An aspartate sits on a helix of the target, a YlxR domain-containing protein from Actinomycetes, and faces the CDR3 loop of the starting nanobody. Around it lie hydrophobic side chains and several basic ones.

Target sequence: MTDLPSDGRSPRSHAGRRTCVGCRRRGERSALLRVVAVADEARPGTSRVVPDLRKRLPGRGAWLHPDADCLDKAVARRAFGRALRTADQLDLDEVVATVEALQGENSKDAEATVVAADRRKRVQR

Starting nanobody: EVQLVESGGGVVQPGRSLRLSCAASGFDLSDSFMHWVRQAPGKGLEWIGNIWGDGSTEYNPSLKSLVTISRDDSTNTLYLQMNSLRAEDTAIYYCARGYGGPPGPVPLAKSWGKGTLVTVSS

The two are predicted to dock like this:
């Protein structure tokens, strides 16, 4: 009998795995959200952290399970700055919105209320 | 499920010190990016400072000498120590669980407490 032809000519385990910056566990690329840093030309010293849903944006990426727990951990650990190799202030608005959309709506009204209260336009006073 | 409950507010005389508490439930403070924020009567929200998961802190430069943020992970409680209180420190004080977000006068927060009122008055 010949060796089992390792049809692992498509070795999903290596090509398809990344480490989540939140929980530090490995996950399938297809189950992780890739994000990249894009310098914000209007705000020097700030970068936008942009969701890369098609996993095609150039540059260094960070990988995150698209759930609130992993996002919270990544924020608390300052993991995005390390993983993206940037010292800029990071604007996470787009990542937050994307994670909430991908996770589904367990707290749909609560999250909107908190953001709305915080976002009273930041009226300059 | 997630709750933040501030306490320790009240009426205090100028020059006194006060420590506020924020009891957290439904999540671990050591896994969170937390803030203290206040709102004086008729004014907007003012960021006081934050504490990272590793316990390091940052402060509003105008308040840095007057405040200290600390955390007790065993009781899952966040603290704000305020010293040399003045009438201008009269405000509702909130703890907030944040996403981080961009720099600005008020951090982007996903959860807020109901607040505790501090009135500095003779």
């Amino acid at each position: 009998m010949t060796d089992l032809p390792s049809d692992g000519r498509s070795p999903r385990s290596h090509a398809g795995r990344r480490t989540c910056v939140g929980c530090r566990r490995r996950g399938e690329r297809s189950a992780l959200l890739r994000v990249v840093a894009v310098a914000d030309e209007a705000r020097p010293g700030t970068s936008r952290v942009v969701p890369d849903l098609r996993k095609r944006l150039p540059g260094r990426g960070a990988w995150l399970h698209p759930d609130a727990d992993c996002l919270d951990k990544a924020v608390a650990r300052r993991a995005f700055g390390r993983a993206l190799r940037t010292a800029d202030q990071l604007d996470l608005d787009e990542v937050v919105a994307t994670v909430e959309a991908l996770q589904g709506e367990n707290s749909k009204d609560a999250e909107a209320t908190v953001v709305a209260a915080d976002r009273r336009k930041r009226v300059q006073r | 499920e997630v709750q933040l409950v501030e306490s320790g507010g009240g009426v205090v005389q100028p020059g006194r010190s006060l420590r506020l508490s924020c009891a957290a439930s439904g999540f671990d403070l050591s896994d969170s990016f937390m803030h203290w924020v206040r709102q004086a009567p008729g004014k907007g929200l003012e960021w006081i400072g934050n504490i990272w998961g590793d316990g390091s802190t940052e402060y509003n430069p105008s308040l840095k000498s007057l405040v200290t943020i600390s955390r007790d992970d065993s009781t899952n409680t966040l603290y704000l120590q305020m010293n040399s209180l003045r009438a201008e420190d009269t405000a509702i004080y909130y703890c907030a669980r944040g996403y981080g977000g961009p720099p600005g006068p008020v951090p982007l927060a996903k959860s807020w407490g109901k607040g505790t009122l501090v009135t500095v008055s003779s």

Every structure and binding effect here is computed, not measured. Numbering runs sequentially along each chain and follows no antibody scheme.

That aspartate is Asp72, and it forms salt bridges with binder Arg97 and Lys110. Binder Tyr99 rests on target Val96, and framework Trp112 on target Asp118. In CDR1, Asp31 and Phe33 lie against target Lys73 and Val75. In CDR2, Trp52, Asp54 and Ser56 gather around target Arg78, while Gly53 makes a backbone-to-backbone hydrogen bond with target Ala76. Each variant is built on the best design so far, which I call the parent.

## Variant 1: R97M

What happens to predicted binding with R97M is that it goes down. Arg97 in CDR3 pairs with target Asp72, and methionine keeps a long, flexible side chain while giving up the charge. The variant has no reliable pose, so the lost salt bridge is an inferred cause. The parent stays.

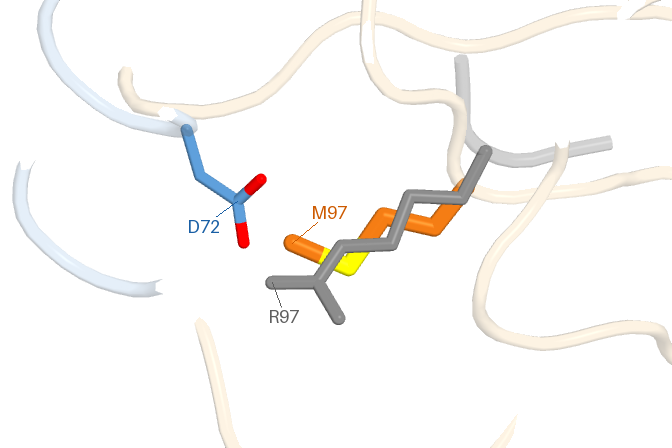
R97M beside target Asp72, with the old side chain gray, the new one orange and the target residue blue. Dashes in these pictures mark polar contacts in a single prediction; the text counts only contacts that most of the models share.

## Variant 2: W52D, G101F, P107H

Here is the call for W52D, G101F and P107H: predicted binding is down. In the parent, Trp52 lies against target Arg78, Gly101 grazes target Leu90, and Pro107 has no lasting partner. Aspartate could pair with arginine, but it lacks the broad face of tryptophan. That may be the cost, though the variant cannot be placed confidently and any of the replacements could be responsible. None is kept.

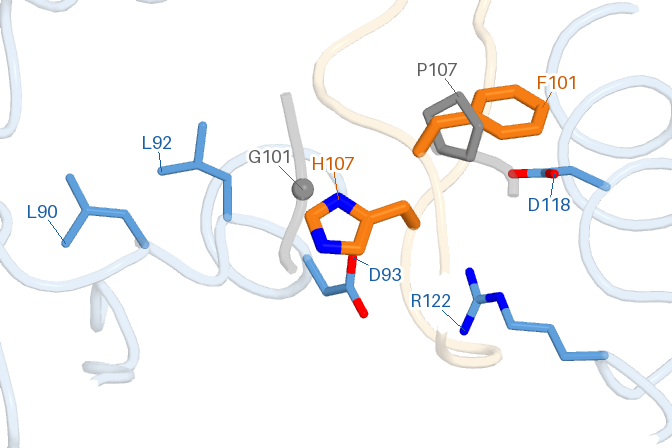
P107H and G101F laid onto the parent's pose, with target Leu90, Leu92, Asp93, Asp118 and Arg122.

## Variant 3: F33V, P107Y, L108Y

F33V, P107Y and L108Y vs. the parent: equivalent in the prediction. The smaller Val33 in CDR1 keeps the contact with target Val75 and adds Ala76. In CDR3, Tyr107 is as unengaged as the proline, while Tyr108 turns a faint contact with target Asp93 into packing and a hydrogen bond. The additions bring no net gain, and the parent stands.

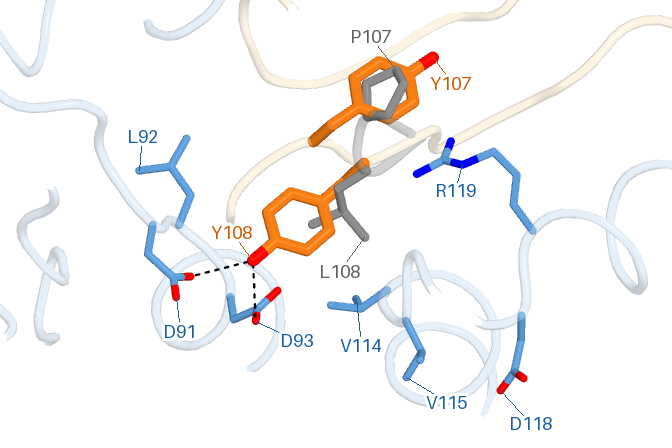
L108Y and P107Y, with target residues including Asp91, Asp93, Val114 and Asp118.

## Variant 4: P102N

With P102N, computed binding stays put. Pro102 in CDR3 only brushes target Leu90. The pose moves and asparagine brushes Asp91 as well, but neither side chain makes a firm contact, which probably explains the indifference. Proline stays.

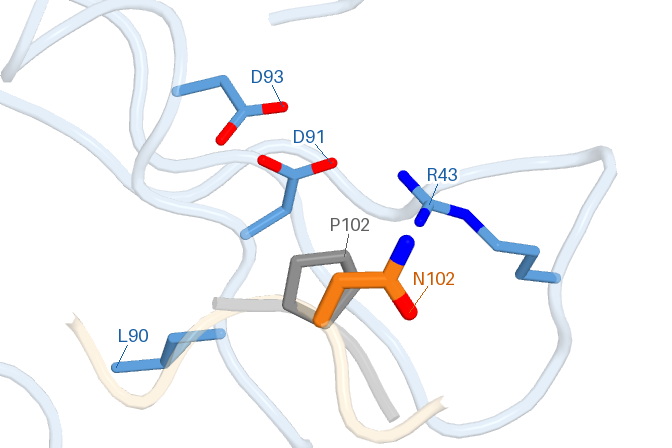
P102N with target Arg43, Leu90, Asp91 and Asp93.

## Variant 5: R97E, G101P, S111A

The call for R97E, G101P and S111A: modelled binding is down. Binder Gly101 hardly reaches target Leu90 and Ser111 has no stable contact, so suspicion falls on position 97, where glutamate would put a negative charge opposite target Asp72. Repulsion fits the R97M result, but it is not isolated here and no trustworthy pose emerges. The parent is unchanged.

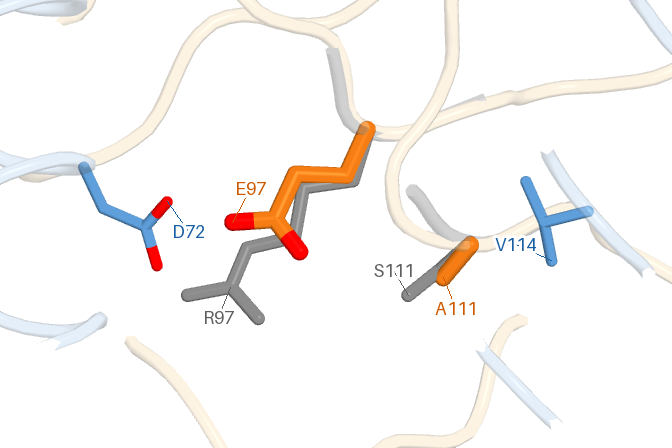
R97E and S111A laid onto the parent's pose, with target Asp72 and Val114.

## Variant 6: S56I

S56I vs. the parent: predicted to be weaker. Ser56 in CDR2 hydrogen-bonds to target Arg78. Isoleucine removes the hydroxyl and brings branched hydrocarbon toward a charged group. That is a plausible penalty, although the variant's placement is too uncertain to confirm it. Serine is retained.

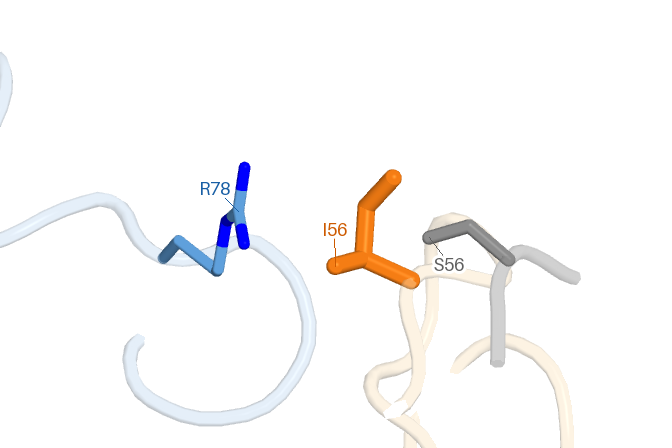
S56I with target Arg78.

## Variant 7: A109F

What happens to predicted binding with A109F is that it goes up. Ala109 in CDR3 makes no persistent contact, whereas phenylalanine reaches target Val123, a natural partner for a nonpolar ring. The pose also adjusts, and binder Tyr99 gains packing against target Asp72 and Val75, plus a hydrogen bond to Asp72. The benefit may therefore come partly from reseating the loop. This variant becomes the parent.

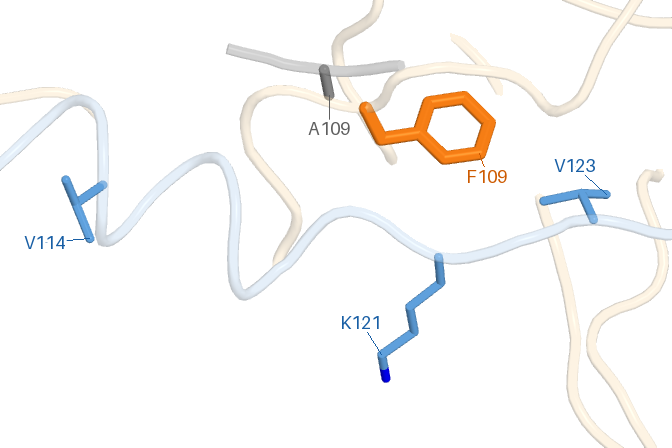
A109F with target Val114, Lys121 and Val123.

## Variant 8: K110N

Here is the call for K110N: computed binding is sharply down. Lys110 in CDR3 forms a salt bridge with target Asp72, and asparagine is both shorter and neutral. No dependable pose results, but the size of the drop suggests that binder Arg97 cannot cover for the missing charge. The parent keeps its lysine.

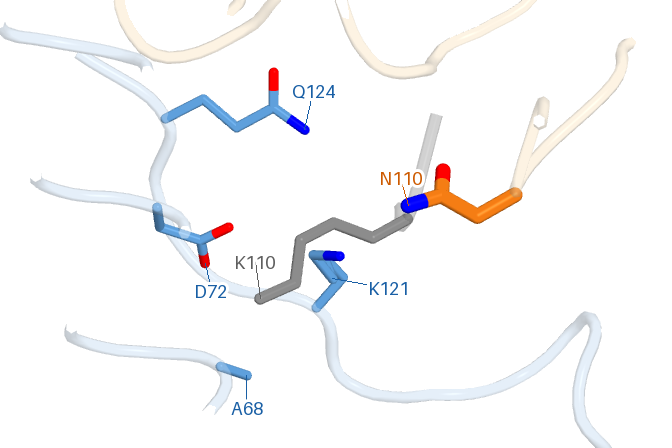
K110N with target Ala68, Asp72, Lys121 and Gln124.

## Variant 9: S56G, Y99V, P102I

S56G, Y99V and P102I vs. the parent: weaker, as modelled. Binder Gly56 loses the hydrogen bond to target Arg78. Where Tyr99 spans target Leu71, Asp72, Val75 and Val96, valine holds only Val96. Pro102 rests on target Arg125 in this parent, while isoleucine merely skims Gln89, Leu90 and Arg125.

In the altered pose, binder Pro107 picks up target Arg125 and binder Pro105 leaves target Asp91. Every replaced position loses something, so the blame cannot be assigned. The set is dropped.

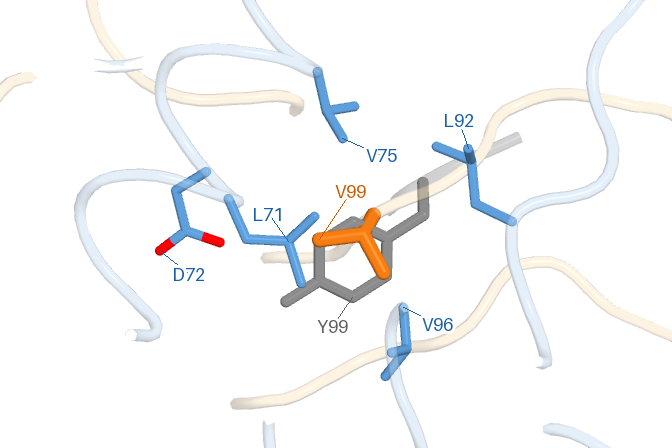
Y99V with target Leu71, Asp72, Val75, Leu92 and Val96.

## Variant 10: S56K, G98L, Y99D

With S56K, G98L and Y99D, expected binding goes down a long way. Without a credible pose, we can only reason from the parent. Lys56 would swap a hydrogen bond for a like charge beside target Arg78. Leu98 adds bulk where glycine just reaches target Val75, and Asp99 would trade a well-packed ring for a negative charge near target Asp72. Any of these could hurt, and none goes forward.

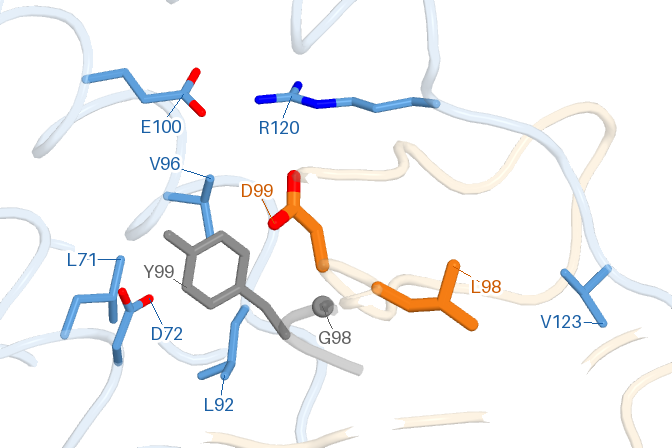
Y99D and G98L laid onto the parent's pose, with target residues including Leu71, Asp72, Leu92 and Val96.

## Variant 11: Y99M, P103L, V106Y

Y99M, P103L and V106Y vs. the parent: far weaker in the prediction. Met99 makes only glancing contact with target Leu71, Asp72, Val96 and Glu100, hinting that a flexible hydrophobic chain is no substitute for the ring. Leu103 gives up proline's packing on target Gln89 and Arg125, and Tyr106 exchanges valine's contact with target Arg122 for a light touch on Asp93. The binder shifts, and its Leu108 comes off target Val96. CDR3 seems to loosen broadly, and the parent stays.

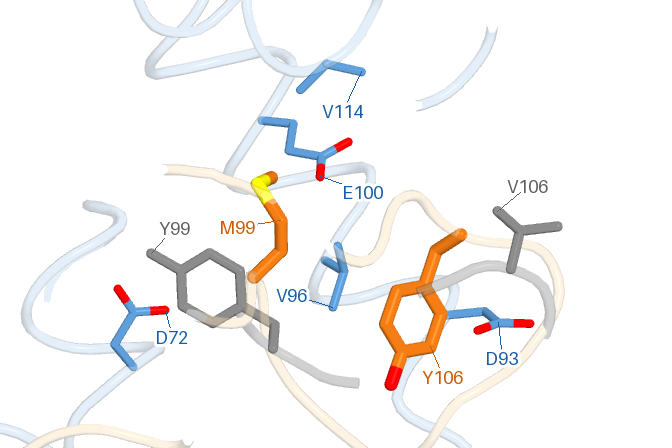
Y99M and V106Y with the parent laid onto the new pose, showing target Asp72, Asp93, Val96, Glu100 and Val114.

## Variant 12: P103H

The call for P103H: predicted binding is flat. Pro103 in CDR3 sits against target Gln89 and Arg125, while histidine, in a shifted pose, only grazes Gln89, Leu90 and Asp91. The proline's packing thus looks dispensable, which points tentatively to the other replacements in variant 11. Histidine is not adopted.

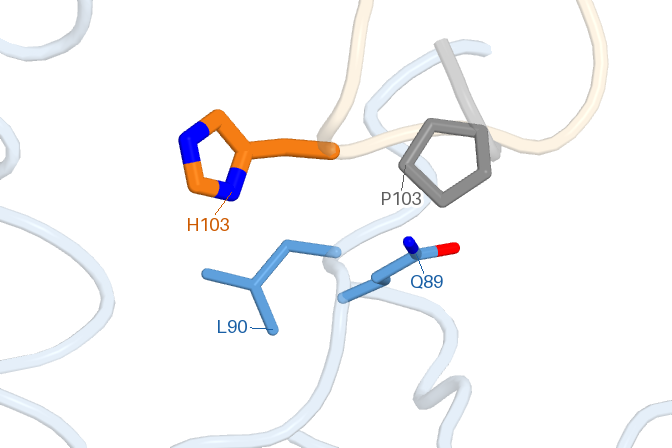
P103H with the parent laid onto the new pose, showing target Gln89 and Leu90.

## Variant 13: W52Y, G53K, P103W

W52Y, G53K and P103W vs. the parent: computed to be much weaker. Tyr52 would offer target Arg78 a smaller ring. Lys53 adds a long, positive side chain where glycine's backbone bonds to target Ala76, and Trp103 adds bulk where proline meets target Gln89 and Arg125. Since position 103 tolerates histidine, I suspect CDR2, but tryptophan is larger and there is no convincing pose to check. All are set aside.

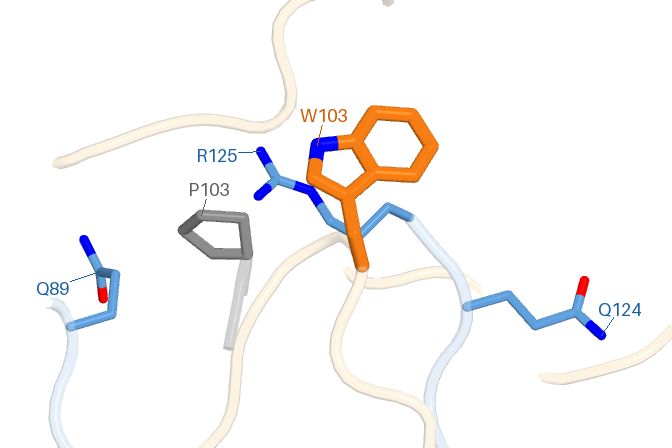
P103W laid onto the parent's pose, with target Gln89, Gln124 and Arg125.

## Variant 14: F33L, G100P, K110R

What happens to modelled binding with F33L, G100P and K110R is that it goes up by a wide margin. Leu33 preserves the CDR1 contact with target Val75. Pro100 settles against target Leu92, where glycine has no regular partner, and may also stiffen CDR3. Arg110 keeps the salt bridge to target Asp72, adds one to Asp69, packs against Ala68 and Asp72, and hydrogen-bonds to the Ala68 backbone. Its broad guanidinium group is well suited to bridging neighboring turns of a helix.

As the pose changes, binder Asp31 gains a backbone hydrogen bond with target Lys73 and a salt bridge with Arg77. Meanwhile, binder Tyr99 lets go of target Asp72, and binder Pro105 of target Asp91. Arg110 is the tempting explanation, but the credit belongs to the set, which is carried forward as the new parent.

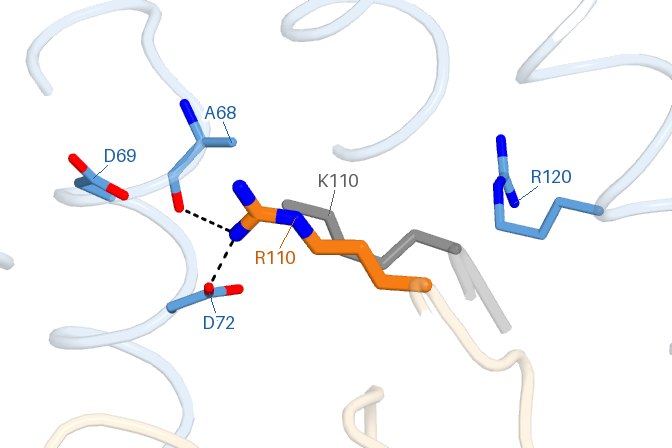
K110R with target Ala68, Asp69, Asp72 and Arg120.

## Variant 15: R97H

Here is the call for R97H: expected binding is down. Histidine is shorter than arginine and mostly neutral, and the salt bridge with target Asp72 dwindles to a slight touch. Binder Arg110 also loses its hold on target Ala68, and binder Asp31 its backbone bond to target Lys73. A new contact between framework Trp47 and target Val123 evidently does not compensate. Arg97 stays.

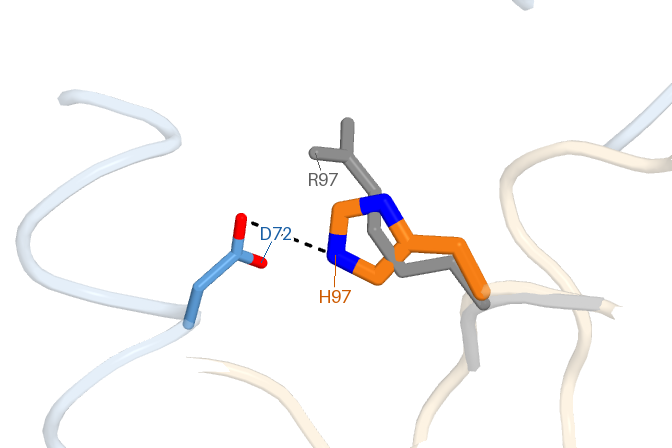
R97H with the parent laid onto the new pose, showing target Asp72.

## Variant 16: L108Y

L108Y vs. the parent: predicted to be equivalent. Leu108 in CDR3 lies against target Val96 and Arg120, and tyrosine keeps only Arg120. Together with variant 3, this suggests that the position accepts either side chain. Leucine is retained.

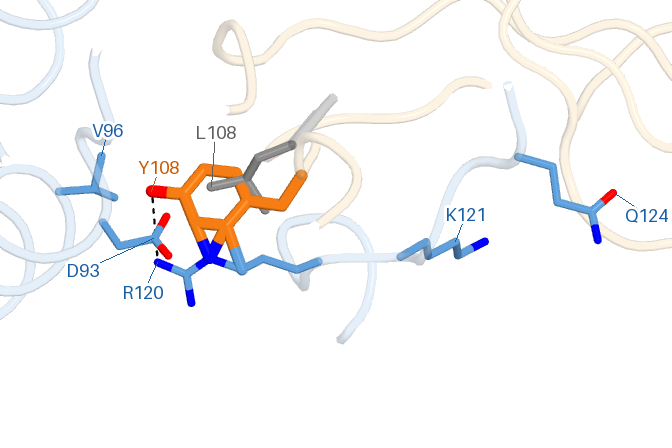
L108Y with target Asp93, Val96, Arg120, Lys121 and Gln124.

## What the predictions favor

The best design overall is variant 14, which carries F33L, G100P, A109F and K110R. It is predicted to bind far better than the start, with moderate confidence in the modelled interface.

Final sequence: EVQLVESGGGVVQPGRSLRLSCAASGFDLSDSLMHWVRQAPGKGLEWIGNIWGDGSTEYNPSLKSLVTISRDDSTNTLYLQMNSLRAEDTAIYYCARGYPGPPGPVPLFRSWGKGTLVTVSS

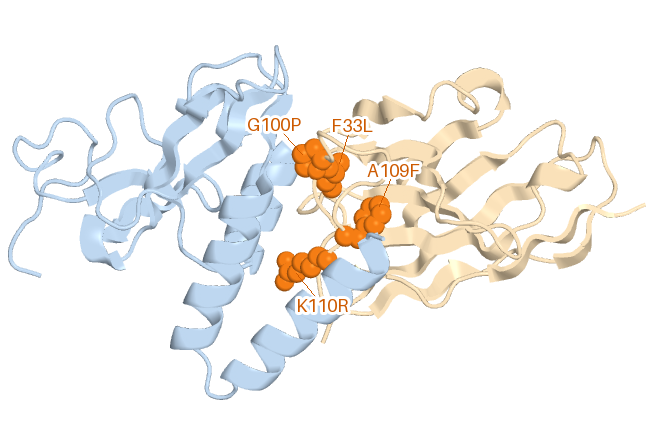
The final complex, with the target pale blue, the binder pale orange and the side chains that differ from the start as orange spheres.

Above all, the predictions favor long, positive side chains facing target Asp72. At binder position 97, arginine beats methionine and histidine. At 110, asparagine is very costly, and the best design has an arginine that also reaches target Asp69 and Ala68.

Beside those charges, they favor nonpolar packing: binder Tyr99 across target Leu71, Val75 and Val96, Pro100 on target Leu92, and a hydrophobic residue at 33 on target Val75. The evidence for these comes only from combined replacements. Binder Phe109 helps on its own, although in the final model it is framework Leu45 that covers target Val123.

In CDR2, the favored arrangement keeps the large Trp52 ring and the small, polar Ser56 at target Arg78, with Gly53 bonded to the backbone of target Ala76. Binder positions 102, 103 and 108 each tolerate a single replacement without gain. The changes to avoid, on these predictions, are removing or reversing the charge opposite target Asp72, putting a hydrophobic branch at binder position 56 and, less certainly, giving up the ring at 99 or disturbing Trp52 and Gly53.